# Minibinder against a Phrappuccinovirus minor tail protein: round-by-round notes

Target, a minor tail protein from Phrappuccinovirus (possibly one domain of it): MNWELVLTSTAIATVLSTVVAGWFARPKQKSEARKFDTDADLAVTDLNVRHAREEADRAQAAREEAERSRNACRQSLVRSLDLSDVILDAFERMIAVLRAGRLPTPDEIDEIVSETIVPTRRTVRELRP

Starting minibinder, 63 residues: SLRRLLLSVKRVLITSDPTKDEIVRLAELEADLAEAVVAGDEDATRRAANRVARFVEEIERRN

Backbone model:
Amino acid sequence: MNWELVLTSTAIATVLSTVVAGWFARPKQKSEARKFDTDADLAVTDLNVRHAREEADRAQAAREEAERSRNACRQSLVRSLDLSDVILDAFERMIAVLRAGRLPTPDEIDEIVSETIVPTRRTVRELRP
Amino acid sequence: SLRRLLLSVKRVLITSDPTKDEIVRLAELEADLAEAVVAGDEDATRRAANRVARFVEEIERRN
């Protein structure tokens, strides 16, 4: 294993998180002969910050997408609950006519259809992907 | 009765954390039931109600 390869080529991500932790552990050493090593350490630290920022951005985007998906599912649930109420209303209106001892008129049927079935079918279409 | 069935649909939707596919399928079955009710077709209403009831039971069983 080449120590020069480890020191120069591992500005690549394999050492990045360790270097960040190491910076906090080495505050008391002062070395002017280490100016070149300090520049390399700053470059690795900067690369670590960029990669950490990129990972944070990806995590945030994934979280936002999950929240949008969860909110869409909640909206679908609310709409589905409303469907049950709409259907129950249609049923109770039909039952009320039958309890009056008659069949619903075509006008009554058209009113129930326009207020229940049409919105229900629209909601089902909107719930489908 | 149909009222009790539709209340059980609402219960399942609230308590059983249904998937989107389950929500959509249940809405389709309820729409079929609504059409049968409005048509006044007693046999179609009973069949559609049974399909809703069976699907509610399937959702409840997976919990």

The site lay mostly on target helices. Leucines, isoleucines, valines and F91 gave it a greasy surface, interrupted by serines and by charged residues such as D85, E92 and R121. R128 and P129 sat in a loop at one edge. On the binder, residues 2 to 14 discussed here belonged to helix 1, and residues 20 to 38 to helix 2.

Everything below, structures and effects alike, was computed with a prediction model rather than measured, and may not reflect real binding. The model could not place the starting design reliably on the target, so the first rounds have no trustworthy contacts to describe. Each round was compared with the parent sequence, meaning the best design up to that point.

## Round 1: R3V/A27W

These replacements put a small nonpolar valine in place of a positive arginine on helix 1, and a bulky aromatic tryptophan in place of a small alanine on helix 2. Neither old residue had a dependable contact. The pair was expected to reduce affinity, and the parent sequence stayed as it was. The variant had no reliable placement either, so the cause stayed open, as did the share of each replacement.

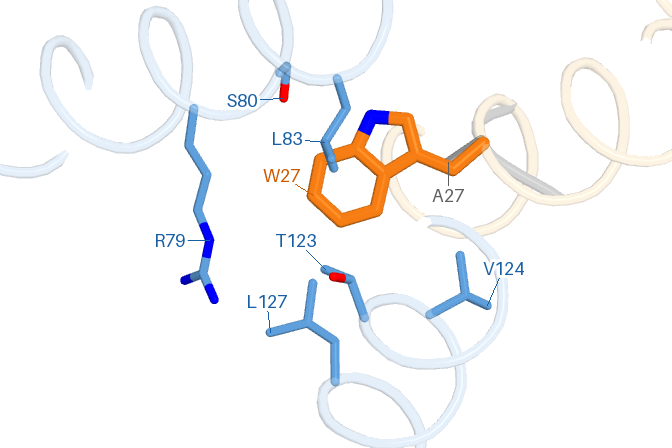
Close-up of A27W, with the old binder laid onto the new pose, the old side chain gray, the new one orange and target residues, including L83, V124 and L127, blue. Each close-up shows one of several predicted models, with close polar atoms joined by dashes; some don't hold up in repeat predictions, and the text doesn't count them.

## Round 2: L2N

Near the start of helix 1, a greasy leucine became a polar asparagine. The old residue's surroundings were unknown. The variant ranked level with the parent sequence and was not carried forward. With no dependable placement before or after, this said little about what position 2 needed.

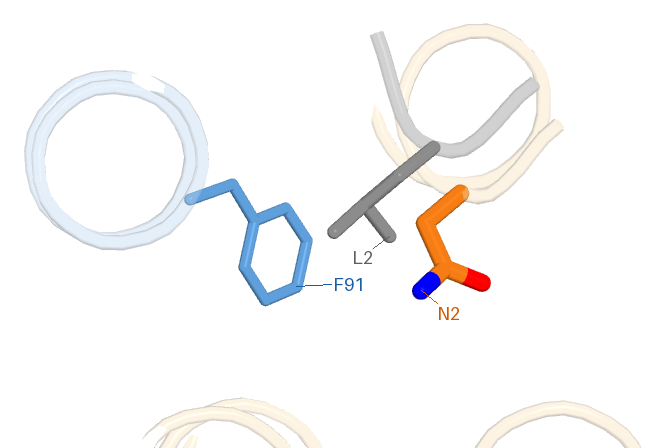
Close-up of L2N, with target residue F91.

## Round 3: E30I/A31I

Two neighbors on helix 2 both became isoleucine, which removed a negative charge at 30 and added bulk at 31. No contacts could be assigned to E30 or A31. The double variant ranked lower, and the parent sequence was kept. The model still offered no trustworthy interface, and the two effects could not be separated.

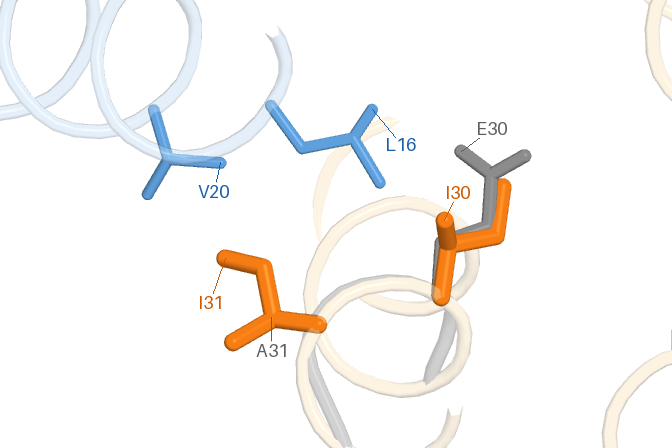
Close-up of E30I/A31I, with the old binder laid onto the new pose and target residues L16 and V20.

## Round 4: R3I

Position 3 came up again, this time alone, with isoleucine replacing the arginine. Its contacts were still undefined. No real change in affinity was expected, and R3 stayed. Losing the positive charge was therefore not costly in this background, though without a reliable placement the reason was unclear.

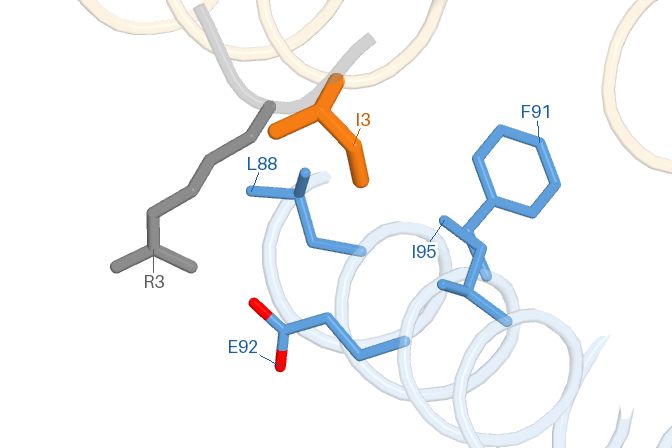
Close-up of R3I, with target residues L88, F91, E92 and I95.

## Round 5: E35D

On helix 2, glutamate gave way to aspartate, which has the same negative charge on a shorter side chain. The partners of E35 were not yet known. The variant ranked about equal to the parent sequence, which remained in place. Keeping the charge may explain the small effect, but no dependable contacts were there to support that.

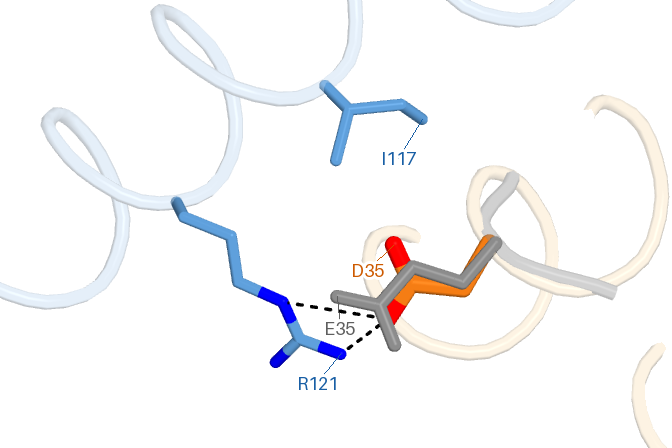
Close-up of E35D, with target residues I117 and R121.

## Round 6: E30S

Serine replaced E30, giving a shorter, uncharged but still polar side chain. As before, the old contacts were undefined. The replacement was expected to reduce affinity and was dropped. Both variants lacking E30 had now ranked lower, but neither had a placement that showed why.

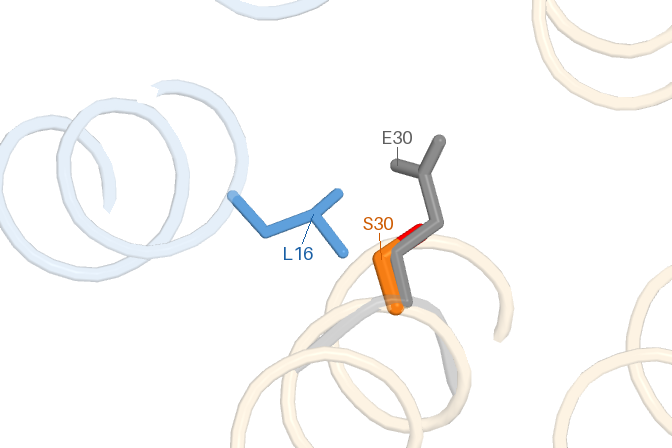
Close-up of E30S, with the old binder laid onto the new pose and target residue L16.

## Round 7: V24F

A valine on helix 2 became phenylalanine, which is larger and aromatic. V24 had no reliable contacts to compare. The replacement was expected to enhance affinity greatly, and F24 entered the parent sequence. The model now placed the binder with confidence, and F24 lay against target residues V124, L127, R128 and P129. The larger nonpolar surface probably filled this greasy edge better than valine could.

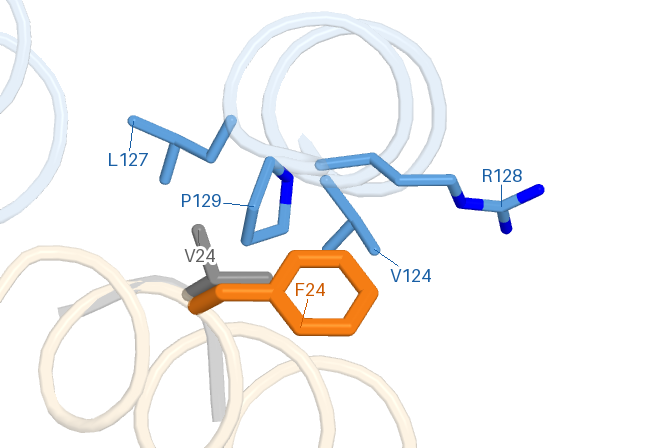
Close-up of V24F, with target residues V124, L127, R128 and P129.

## Round 8: K20Q

K20, at the start of helix 2, made only marginal contact with the target's P129. Glutamine replaced it, trading a positive charge for a neutral amide. Expected affinity was essentially unchanged, so K20 stayed. Q20 did gain hydrogen bonds to S76 and to the backbone of L127. Those bonds may have done little more than replace contacts with water.

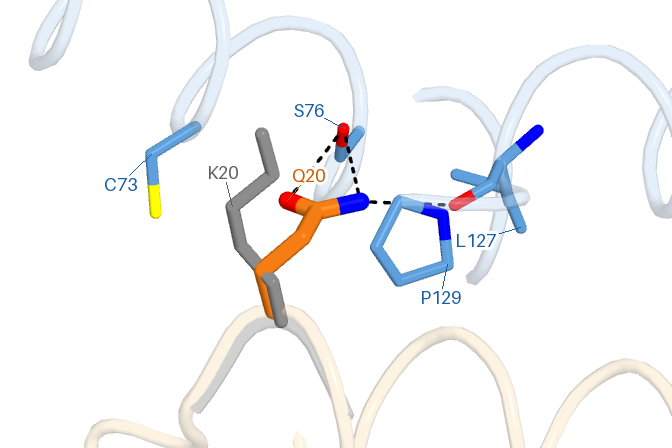
Close-up of K20Q, with target residues C73, S76, L127 and P129.

## Round 9: I14L

Near the end of helix 1, I14 rested against the target's L81. Leucine, an equally greasy side chain of the same size, took its place. The two designs ranked alike, and I14 was retained. L14 kept the contact with L81, in line with how similar the two side chains are.

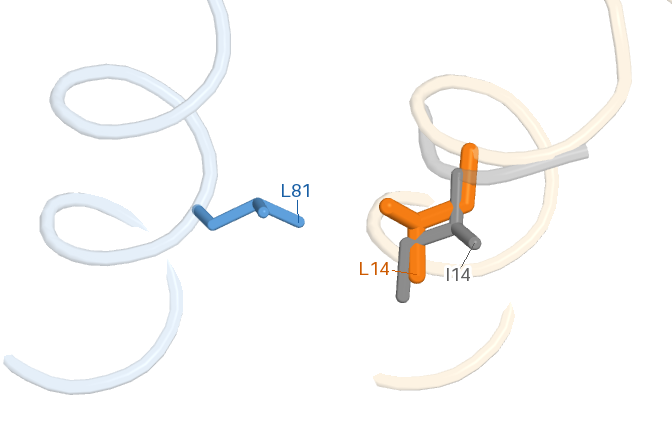
Close-up of I14L, with target residue L81.

## Round 10: K10N

K10, in the middle of helix 1, touched L81 and S84 and formed a salt bridge with the target's D85. Asparagine is polar but shorter and uncharged. It was expected to reduce affinity, and K10 was kept. N10 still touched L81 and hydrogen-bonded to S84, while E30 of the binder picked up L83. The lost charge pairing with D85 was the likely cost.

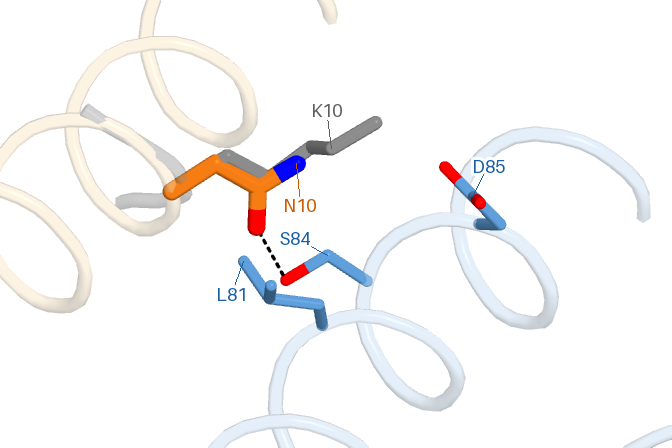
Close-up of K10N, with target residues L81, S84 and D85.

## Round 11: K10S

The same lysine, with the same contacts to L81, S84 and D85, was next replaced by serine, which is small and polar. The variant ranked far lower and was rejected. The model no longer placed the binder reliably. Serine has neither the charge to pair with D85 nor much surface to cover L81.

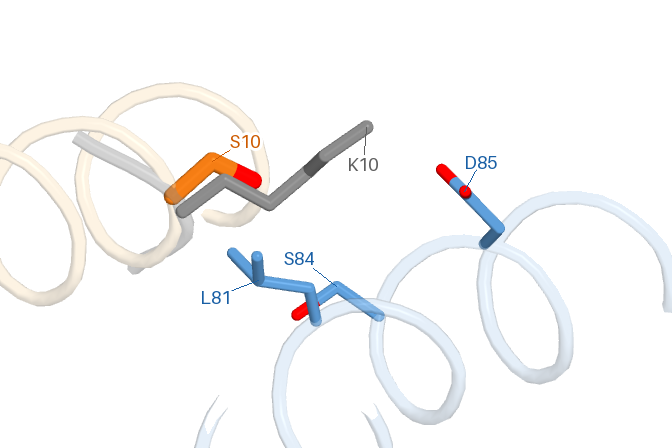
Close-up of K10S, with the variant laid onto the earlier design's pose and target residues L81, S84 and D85.

## Round 12: E35L

E35 lay against the target's I117 and formed a salt bridge with R121. Leucine offered a greasy side chain without the charge. A large loss of affinity was expected, so E35 remained. The dependable placement vanished too. Leucine could suit I117 but could not pair with R121, which probably mattered more.

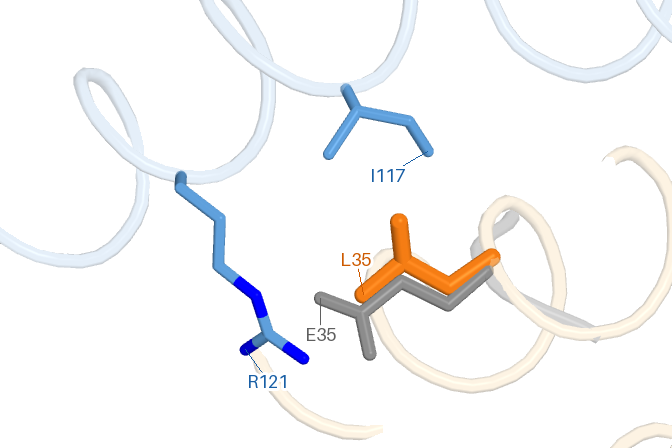
Close-up of E35L, with the variant laid onto the earlier design's pose and target residues I117 and R121.

## Round 13: K10V

Valine was the next residue tried in place of K10, whose contacts were still L81, S84 and the salt bridge to D85. It too ranked far below the parent sequence and was set aside, with no reliable placement. A nonpolar side chain cannot answer the charge on D85, which fits the other results at this position.

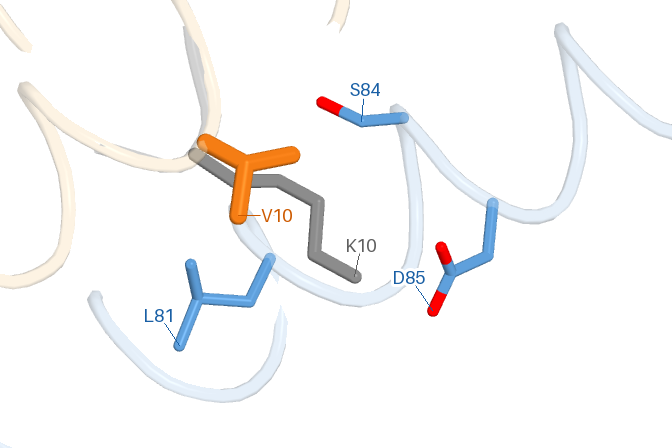
Close-up of K10V, with the variant laid onto the earlier design's pose and target residues L81, S84 and D85.

## Round 14: K20Q/A31L

K20Q returned, now joined by A31L. K20 had only marginal contact with P129, while A31, a small residue on helix 2, touched R121. Together the replacements were expected to enhance affinity greatly, and both were carried forward. Q20 hydrogen-bonded to S76 and to the backbone of L127 and touched P129. L31 reached T120, R121 and V124. Elsewhere, L6 and L33 gained F91, E30 moved from I87 to L83, and D32 lost a salt bridge with R121. Since K20Q alone had changed little, the gain seemed to need L31's larger nonpolar surface, though A31L was not tested alone.

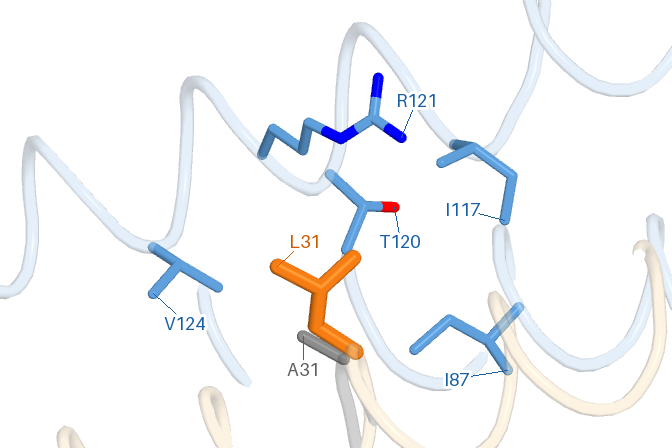
Close-up of A31L, with target residues I87, I117, T120, R121 and V124.

## Round 15: L6M

L6, on helix 1, lay against I87, L88 and F91. Methionine is also nonpolar, but longer and more flexible. The replacement was expected to reduce affinity sharply, and L6 stayed. M6 touched S84, I87 and L88 but not F91, and the binder's L33 lost F91 as well. The weaker cover over this aromatic residue may explain the drop.

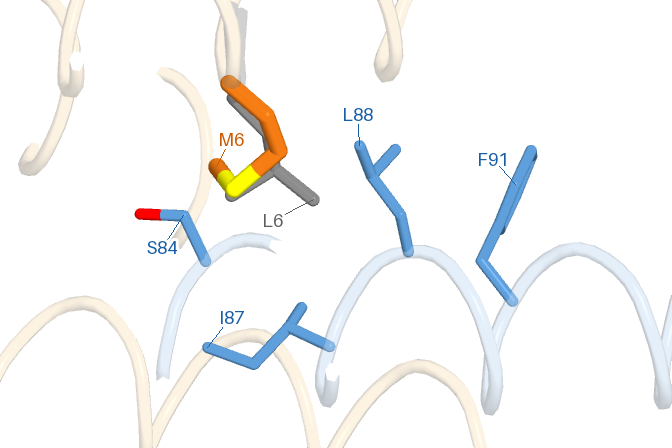
Close-up of L6M, with target residues S84, I87, L88 and F91.

## Round 16: E30A/E35V

Both glutamates on helix 2 were replaced by nonpolar residues. E30 had touched L83 and hydrogen-bonded to S84, while E35 had touched I117 and paired with R121. The double variant ranked far lower and was not kept. Its placement was no longer dependable. Loss of the charge at 35 was a plausible cause, given E35L, but the share due to E30A could not be separated.

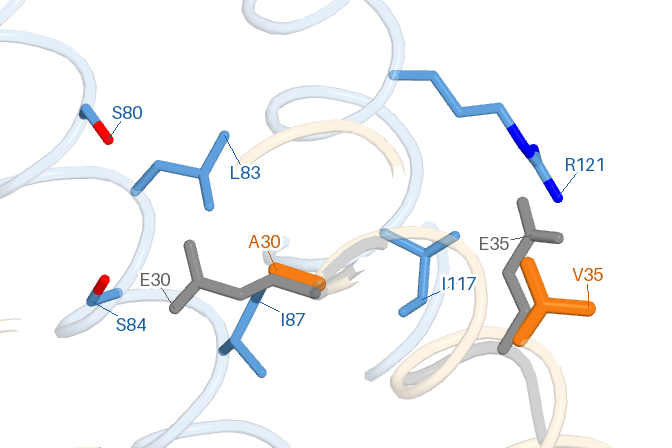
Close-up of E30A/E35V, with the variant laid onto the earlier design's pose and target residues including L83, S84, I117 and R121.

## Round 17: F24V

This replacement put the original valine back at position 24, where F24 touched V124, L127, R128 and P129. Affinity was expected to fall steeply, and F24 was retained. V24 reached only L127 and R128. E28 gained a salt bridge with R128, but I23 lost L127, and L6 and L33 lost F91. Valine's smaller surface probably left this edge poorly covered.

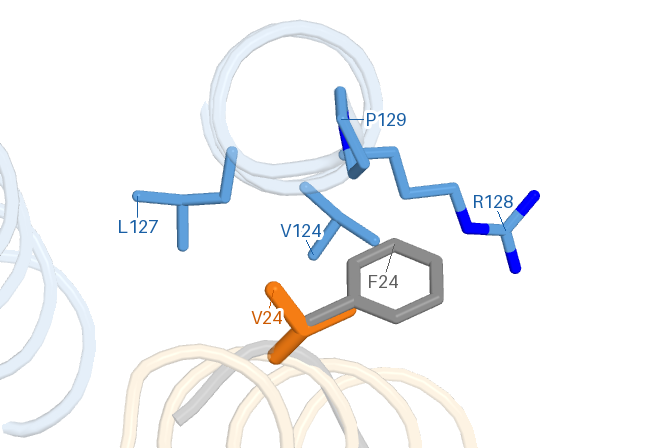
Close-up of F24V, with target residues V124, L127, R128 and P129.

## Round 18: L6I

L6 again faced I87, L88 and F91. Isoleucine is the same size and just as greasy, but branches closer to the backbone. It ranked higher than the parent sequence, and I6 was adopted. I6 kept all those contacts and added S84, which E30 now touched too. The slightly broader contact may account for the gain.

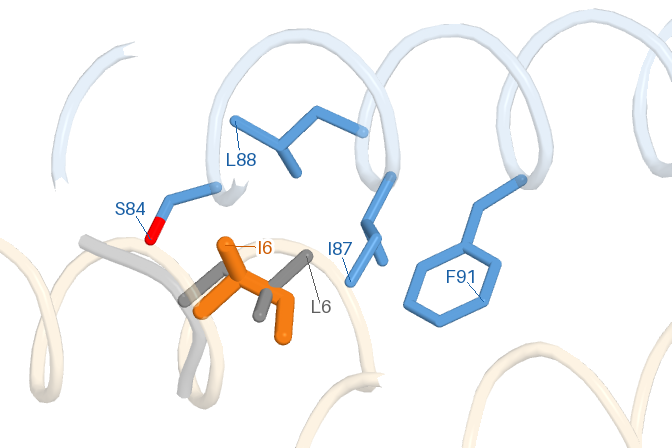
Close-up of L6I, with target residues S84, I87, L88 and F91.

## The final design

The best design overall carried L6I, K20Q, V24F and A31L, and was expected to bind far more strongly than the starting minibinder.

Final sequence: SLRRLILSVKRVLITSDPTQDEIFRLAELELDLAEAVVAGDEDATRRAANRVARFVEEIERRN

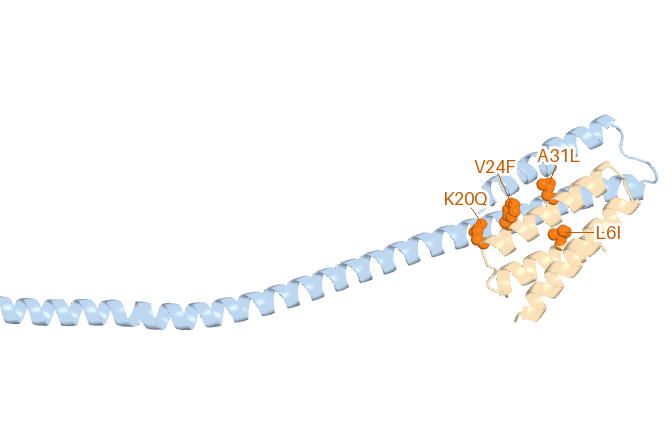
The whole final complex, with the target pale blue, the binder pale orange and the side chains that differ from the start shown as orange spheres.

## What this target wants from a binder

The predictions favored a greasy face framed by well-placed charges. At position 24 they favored phenylalanine over valine in both directions of the swap, against V124, L127, R128 and P129. Position 6 called for a nonpolar side chain that holds F91 along with I87 and L88: isoleucine ranked above leucine, and methionine well below. Leucine at 31 looked useful beside T120, R121 and V124, although it was tested only together with Q20, which made little difference alone. At position 14, isoleucine and leucine served equally well against L81.

Charge mattered where the target offered a partner. Lysine at 10 paired with D85, and asparagine, serine and valine all ranked lower. Glutamate at 35 paired with R121. Leucine there was expected to cost a great deal, while aspartate looked neutral, though only before the binder had a dependable placement. Glutamate at 30 was best left alone, since every variant without it ranked lower, but only serine was tested by itself. R3 formed a salt bridge with E92 in the final model, yet its one solo replacement, made in the starting design, changed little, so its value remained uncertain.

The predictions advised against trading K10 or E35 for nonpolar residues, and against shrinking the side chain at 24.